Designing a nanobody against the PH domain of Rho guanine nucleotide exchange factor 9

The target is the PH domain of rat Rho guanine nucleotide exchange factor 9. The site lies mostly on its beta strands, where aromatic and aliphatic side chains are accompanied by charged residues.

Target sequence: ELIYTGEMAWIYQPYGRNQQRVFFLFDHQMVLCKKDLIRRDILYYKGRIDMDKYEVIDIEDGRDDDFNVSMKNAFKLHNKETEEVHLFFAKKLEEKIRWLRAFREERK

Starting nanobody (VHH) sequence: QVQLQESGGGLVQAGGSLRLSCAASGNIDDFIALGWYRQAPGKERELVASIVFFVITNYADSVKGRFTISRDNAKNTVYLQMNSLKPEDTAVYYCAAGNGLLRSSLTPRASFMDYWGQGTQVTVSS

This is the structural model for those sequences.
Amino acid sequence: ELIYTGEMAWIYQPYGRNQQRVFFLFDHQMVLCKKDLIRRDILYYKGRIDMDKYEVIDIEDGRDDDFNVSMKNAFKLHNKETEEVHLFFAKKLEEKIRWLRAFREERK
Amino acid sequence: QVQLQESGGGLVQAGGSLRLSCAASGNIDDFIALGWYRQAPGKERELVASIVFFVITNYADSVKGRFTISRDNAKNTVYLQMNSLKPEDTAVYYCAAGNGLLRSSLTPRASFMDYWGQGTQVTVSS
């Protein structure tokens, strides 16, 4: 069941670089894809996140101690067992709010 | 490198049923798109059924309600259950796996598929 989809900037743990991805949130999982360089309507699979292993953490605009980066319209997924972190940046506050609502729906 | 192997094809009378299997040498969870395609003589290969995002199924209009795609991750196998078979279903059926999709329809085109089986013949007699 697809709950929500959208594009966001994404950083995976301290080693990851800022990358643009298309995300698809389903029950229990979120799938990430990248758009083809030329045919932007084509998506390529890049991985998935087991939502049962992650908590969603809202991030106030400003600083994030773990990444030492300015945050705008950001939130993160934190794996409670492994301490892995996925950091997300939405383009607009409205998009961030819709993502947070979608995650609440997935958690029901 | 993944190898796909179809089985279960054969000759069947109209109205009958067949179940095709596609065994994979690699983990089918590595692919966002799994699909069955078919090609009749003189025709282009067409998508029959697909599973995308591990859970979303799609079917060609000509097979809706008669065919069912499914997967068994423990056996690393994709299935196509074909019921109420018709002579126009006669074709070579191919299993395919890939990681590309059209965003607008969430469907895999044949050109996006990275791995293909060798095909299995299905012949439906009247």

All structures and binding outcomes here come from prediction, and none from measurement. Numbering runs sequentially along each chain, without an antibody scheme. Each variant is made from and compared with the parent sequence, meaning the best design so far.

1. Q: What does N99Y, in the binder's CDR3, do? A: It scores below the parent sequence and is dropped. Tyrosine keeps the main-chain hydrogen bond to target Y45 but loses asparagine's packing against that residue, so the larger ring probably fits less well.

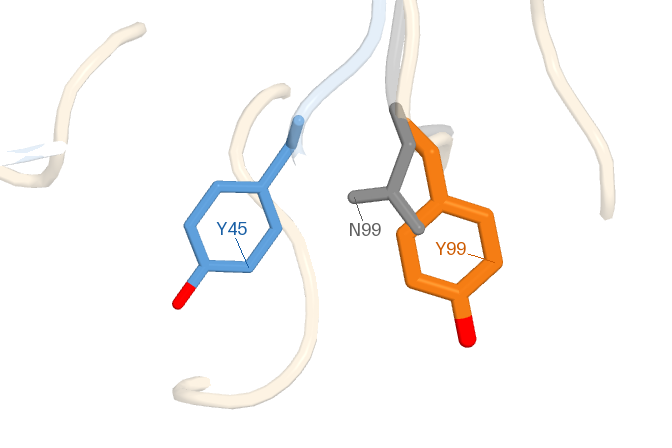
N99Y beside target Y45, with the old side chain in gray, the new one in orange and target residues in blue. Throughout, dashed lines are the polar contacts of just the one model drawn; only those that persist from model to model count as bonds in the text.

2. Q: How does I56L fare in CDR2? A: It scores about the same and is not kept. Leucine still lies against target F26 and also reaches E1, while binder F53 gains a backbone hydrogen bond to target Q29. Extra contacts need not bring a predicted gain.

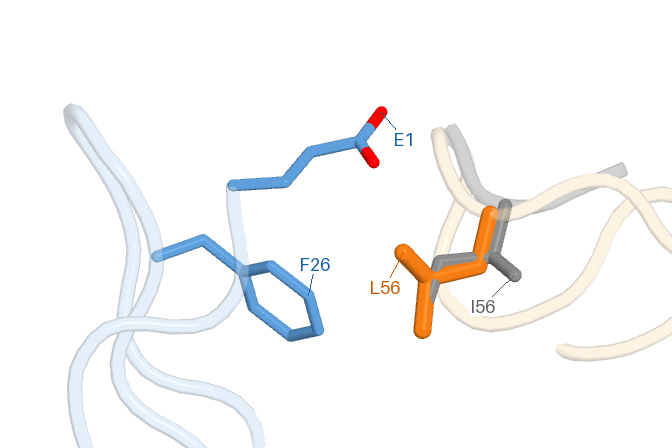
I56L with target E1 and F26.

3. Q: What if L101F puts a ring into CDR3? A: The modelled interface improves, and F101 joins the parent sequence. Both residues form a main-chain hydrogen bond with target L43, but phenylalanine also nestles against F24, C33 and L43. Covering this hydrophobic patch plausibly explains the gain. Binder F54 also picks up contact with target Q29.

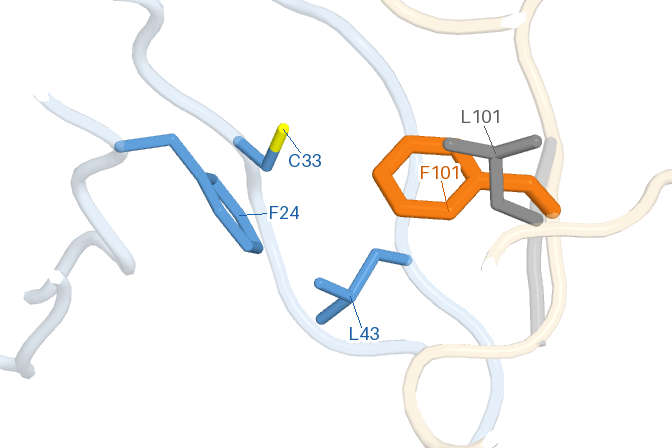
L101F with target F24, C33 and L43.

4. Q: Does I32L in CDR1 make a difference? A: It is computed to be neutral, so I32 stays. Either isomer offers a hydrophobic surface to target Y45. Binder F54 meanwhile trades target Q29 for Y45.

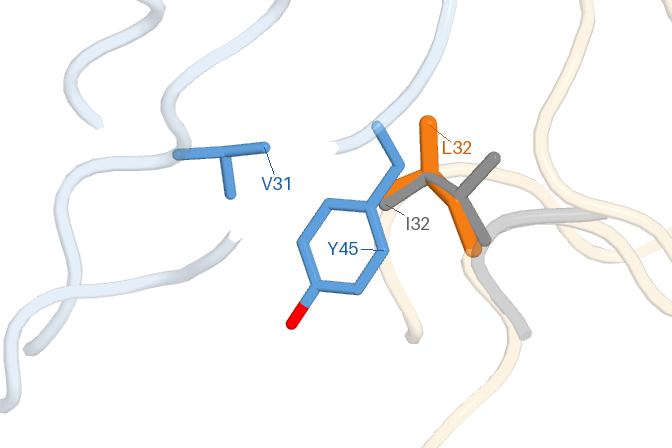
I32L with target V31 and Y45.

5. Q: What follows from G100D and F101L together in CDR3? A: The modelled interface deteriorates sharply, and both are discarded. Glycine only grazes target L43 and Y44, whereas aspartate rests against Y44. Leucine keeps the backbone bond but gives up the ring's hydrophobic contacts, and binder F54 leaves target Q29. Undoing L101F likely explains part of the loss, and a charge placed against an aromatic ring may add to it.

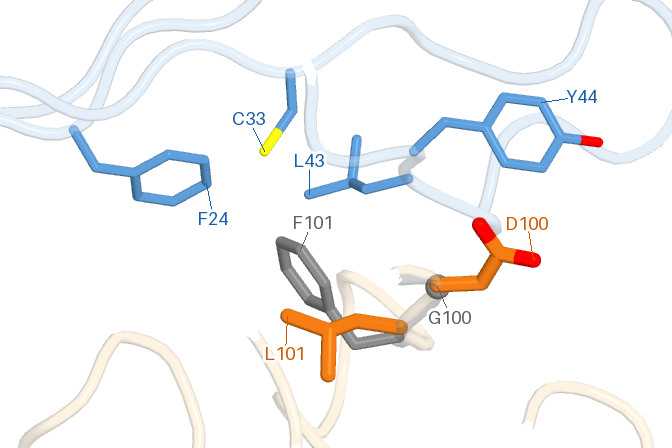
G100D and F101L with target F24, C33, L43 and Y44.

6. Q: What happens when I56V shortens a CDR2 side chain? A: The variant is about level with the parent sequence, which stands. Valine still reaches target F26, although binder F54 loses target Q29. Position 56 appears to accept several aliphatic shapes.

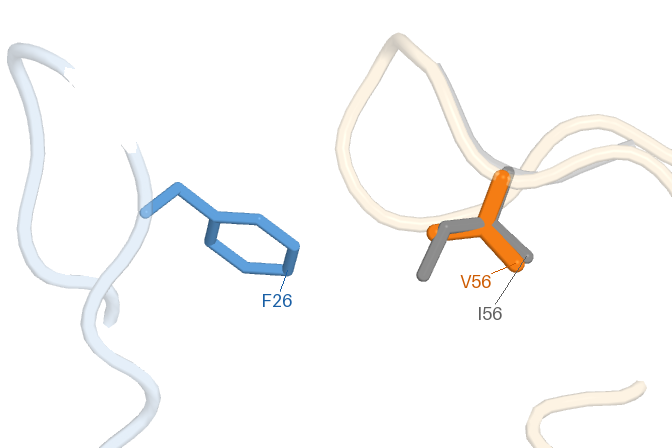
I56V with target F26.

7. Q: And if D30G removes a charge from CDR1? A: The modelled interface is no better or worse, and D30 is retained. Aspartate and glycine both merely brush target Y45, suggesting that this side chain contributes little. Binder F54 again loses target Q29 without evident cost.

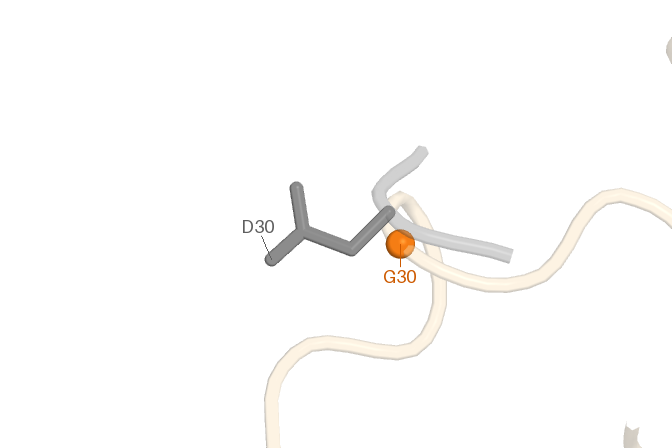
D30G, with no target residue near enough to draw.

8. Q: How does F53I, which replaces a CDR2 ring, compare? A: It scores much the same and is not adopted. Isoleucine covers target F24, F26 and V31 as phenylalanine does, so aromaticity seems dispensable. Binder F54 exchanges target Q29 for V31 and Y45, and binder N99 adds a hydrogen bond to the Y45 backbone.

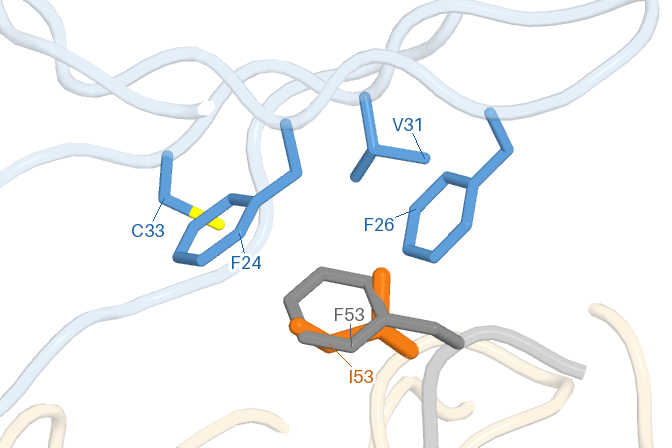
F53I with target F24, F26, V31 and C33.

9. Q: What about F53L in CDR2 with F101A in CDR3? A: The pair is computed to be unfavorable and is set aside. L53 holds target F24 and F26 but loses V31. A101 meets target Y44, giving up the hydrophobic patch and the L43 backbone bond, while the backbone bond to target Y45 passes from binder N99 to G100. Removing the ring may let CDR3 slip, though neither substitution is isolated.

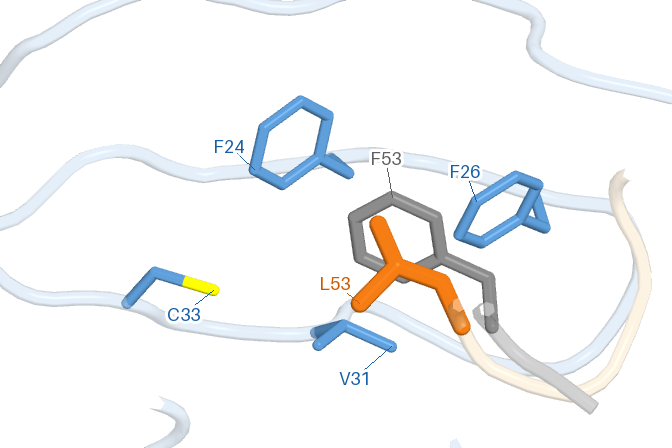
F53L with target F24, F26, V31 and C33.

10. Q: What does a small polar residue do there, in F53S? A: This variant scores below the parent sequence, so F53 remains. Serine touches target F26 but no longer F24 or V31, presumably leaving that nonpolar surface poorly covered.

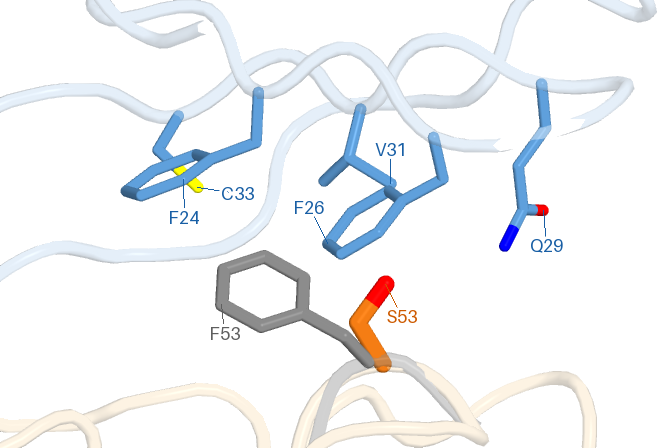
F53S with target F24, F26, Q29, V31 and C33.

11. Q: How does CDR3 respond to F101P with F112L? A: The combination scores far below the parent sequence and is rejected. Proline, which lacks a backbone NH, loses the bond to target L43 and leaves the hydrophobic patch for Y44. L112 loses phenylalanine's contact with target I42. The loop seems to shift register: binder L102 and S104 now pair with the backbones of target L43 and D41. Binder N99 releases target Y45, and binder R103 loses its salt bridge to target E7 and approaches the like-charged R39. The cost cannot be divided between the substitutions.

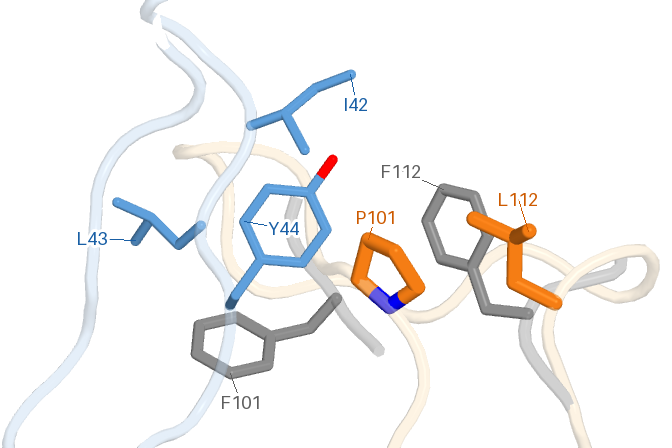
F101P and F112L with target I42, L43 and Y44, the old binder superimposed on the new pose.

12. Q: What comes of adding a charge to CDR3 with S104D? A: The computed outcome hardly moves, and serine stays. Neither residue makes a lasting contact with the target, which may explain the indifference.

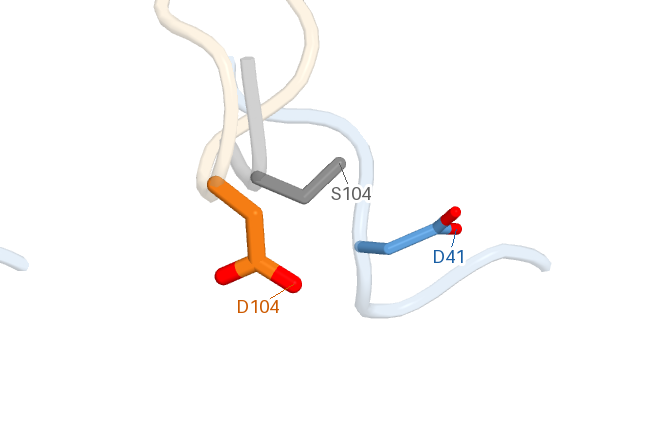
S104D with target D41.

13. Q: What if F53W in CDR2 is paired with F112E in CDR3? A: This is computed to be highly unfavorable, and neither is kept. No reliable bound arrangement emerges, so there are no new contacts to interpret. Tryptophan might crowd target F24, F26 and V31, and glutamate might suit the nonpolar I42 poorly, but both ideas are conjecture.

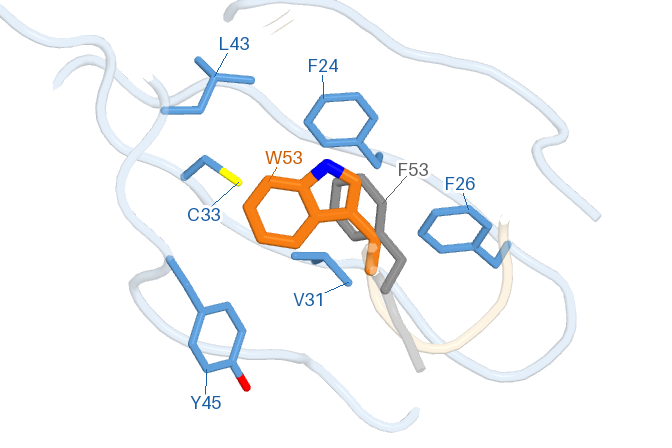
F53W with target F24, F26, V31, C33, L43 and Y45.

14. Q: How do I32L in CDR1 and F53L in CDR2 fare together? A: They score above the parent sequence, and both are carried forward. L32 keeps target Y45, and L53 keeps F24, F26 and V31. Binder F54 moves from target Q29 to V31 and Y45, and binder D29 gains a backbone hydrogen bond to target R48. The leucines may help their neighbors settle, although the same F54 shift brings no gain with F53I. Since I32L alone is neutral, F53L appears to matter, either by itself or in partnership.

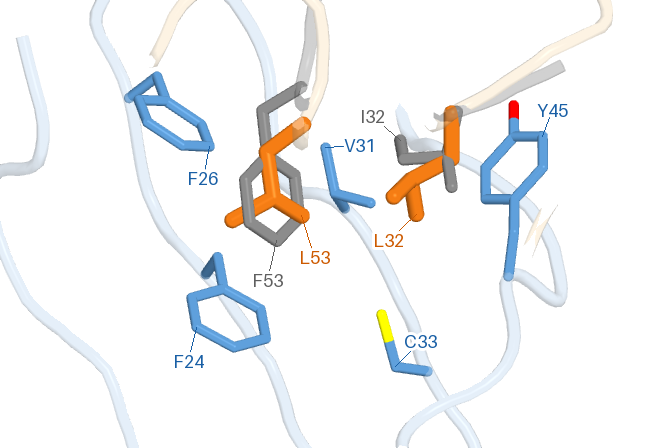
I32L and F53L with target F24, F26, V31, C33 and Y45.

15. Q: Does S104G in CDR3 alter the result? A: It scores on a par with the parent sequence and is not taken up. Serine only skims target D41 and glycine has no stable contact, so there seems little to lose.

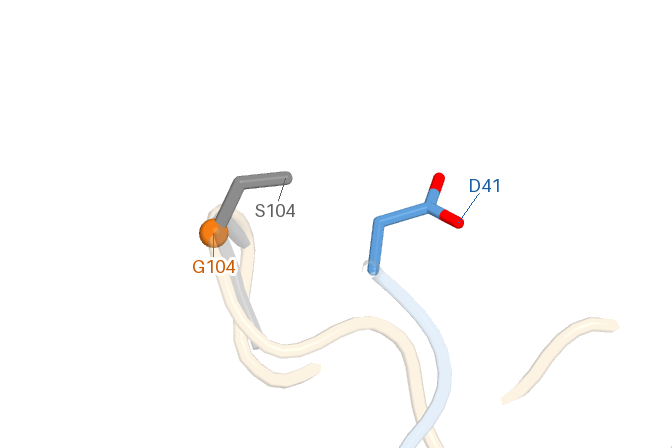
S104G with target D41.

16. Q: What is the effect of N99A in CDR3? A: The modelled interface deteriorates greatly, so N99 stays. Alanine loses both the packing and the main-chain bond with target Y45, leaving only glancing contact with L43, Y44 and Y45. Binder D29 also loses its backbone bond to target R48. Asparagine's side chain may help position the loop for backbone pairing.

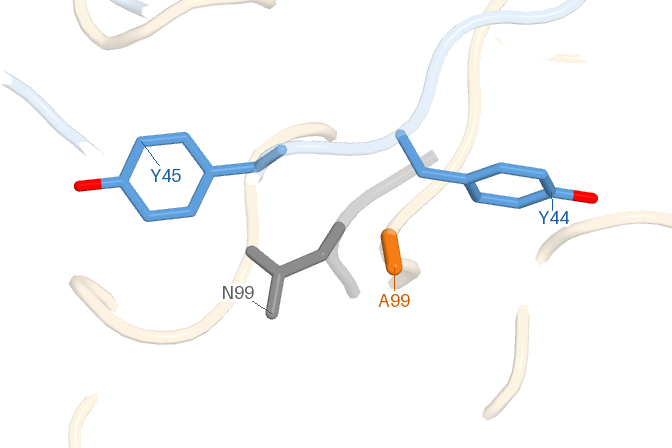
N99A with target Y44 and Y45.

17. Q: What about D114A, late in CDR3? A: It is computed to be favorable and enters the parent sequence. Neither aspartate nor alanine steadily touches the target, so the contacts do not explain the gain. An effect on loop shape or overall charge is possible.

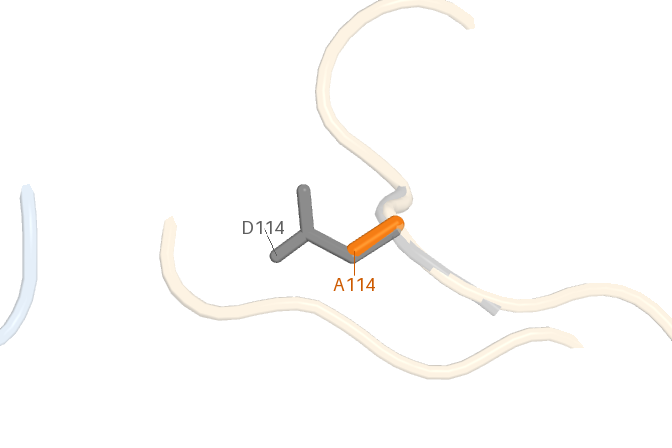
D114A, with no target residue near enough to draw.

18. Q: How do F54V and I56L act together in CDR2? A: The variant scores far below the parent sequence and is dropped. F54 lies against target V31, Y45 and R48, whereas valine scarcely reaches Q29 and R48. L56 retains target F26. Binder D29 loses its salt bridge to target R48, while binder R103 loses packing and S104 a backbone hydrogen bond with target D41. Because I56L is neutral on an earlier parent sequence, the missing ring is the likelier cause.

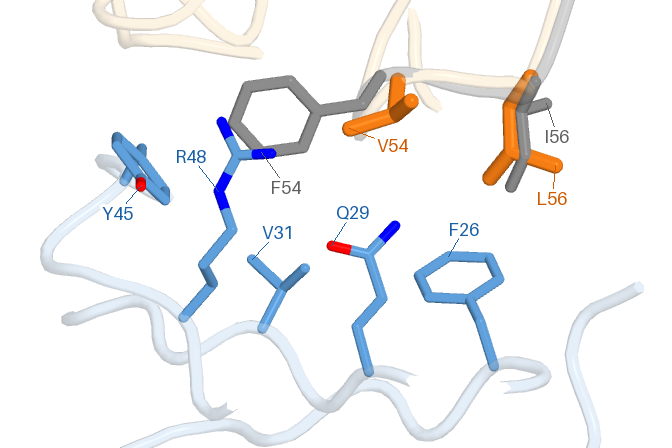
F54V and I56L with target F26, Q29, V31, Y45 and R48.

The best design overall carries I32L, F53L, L101F and D114A. It scores far above the starting sequence, and its interface is predicted with confidence.

Final sequence: QVQLQESGGGLVQAGGSLRLSCAASGNIDDFLALGWYRQAPGKERELVASIVLFVITNYADSVKGRFTISRDNAKNTVYLQMNSLKPEDTAVYYCAAGNGFLRSSLTPRASFMAYWGQGTQVTVSS

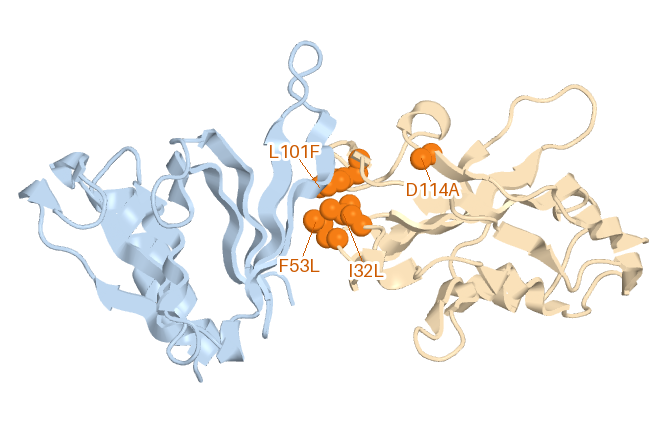
The final complex, with the target in pale blue, the binder in pale orange and side chains that differ from the start as orange spheres.

What does this target want from a binder? The predictions favor a CDR3 whose N99, F101 and R103 pair with the backbones of target Y45, L43 and D41. Asparagine is the best residue tried at 99, and phenylalanine at 101, where it covers target F24, C33 and L43. Binder R103 and D29 form salt bridges with target E7 and R48, and binder F112 meets target I42, though none of these is tested alone.

In CDR1 and CDR2, the predictions favor hydrophobic cover for target F24, F26, V31 and Y45: leucines together at 32 and 53, probably a ring at 54, and an aliphatic residue at 56 beside V55. Alanine is preferred to aspartate at 114, while 30 and 104 tolerate the substitutions tried. The predictions argue against serine at 53, tyrosine or alanine at 99, pairing F53W with F112E, and combinations that remove the ring at 54 or 101.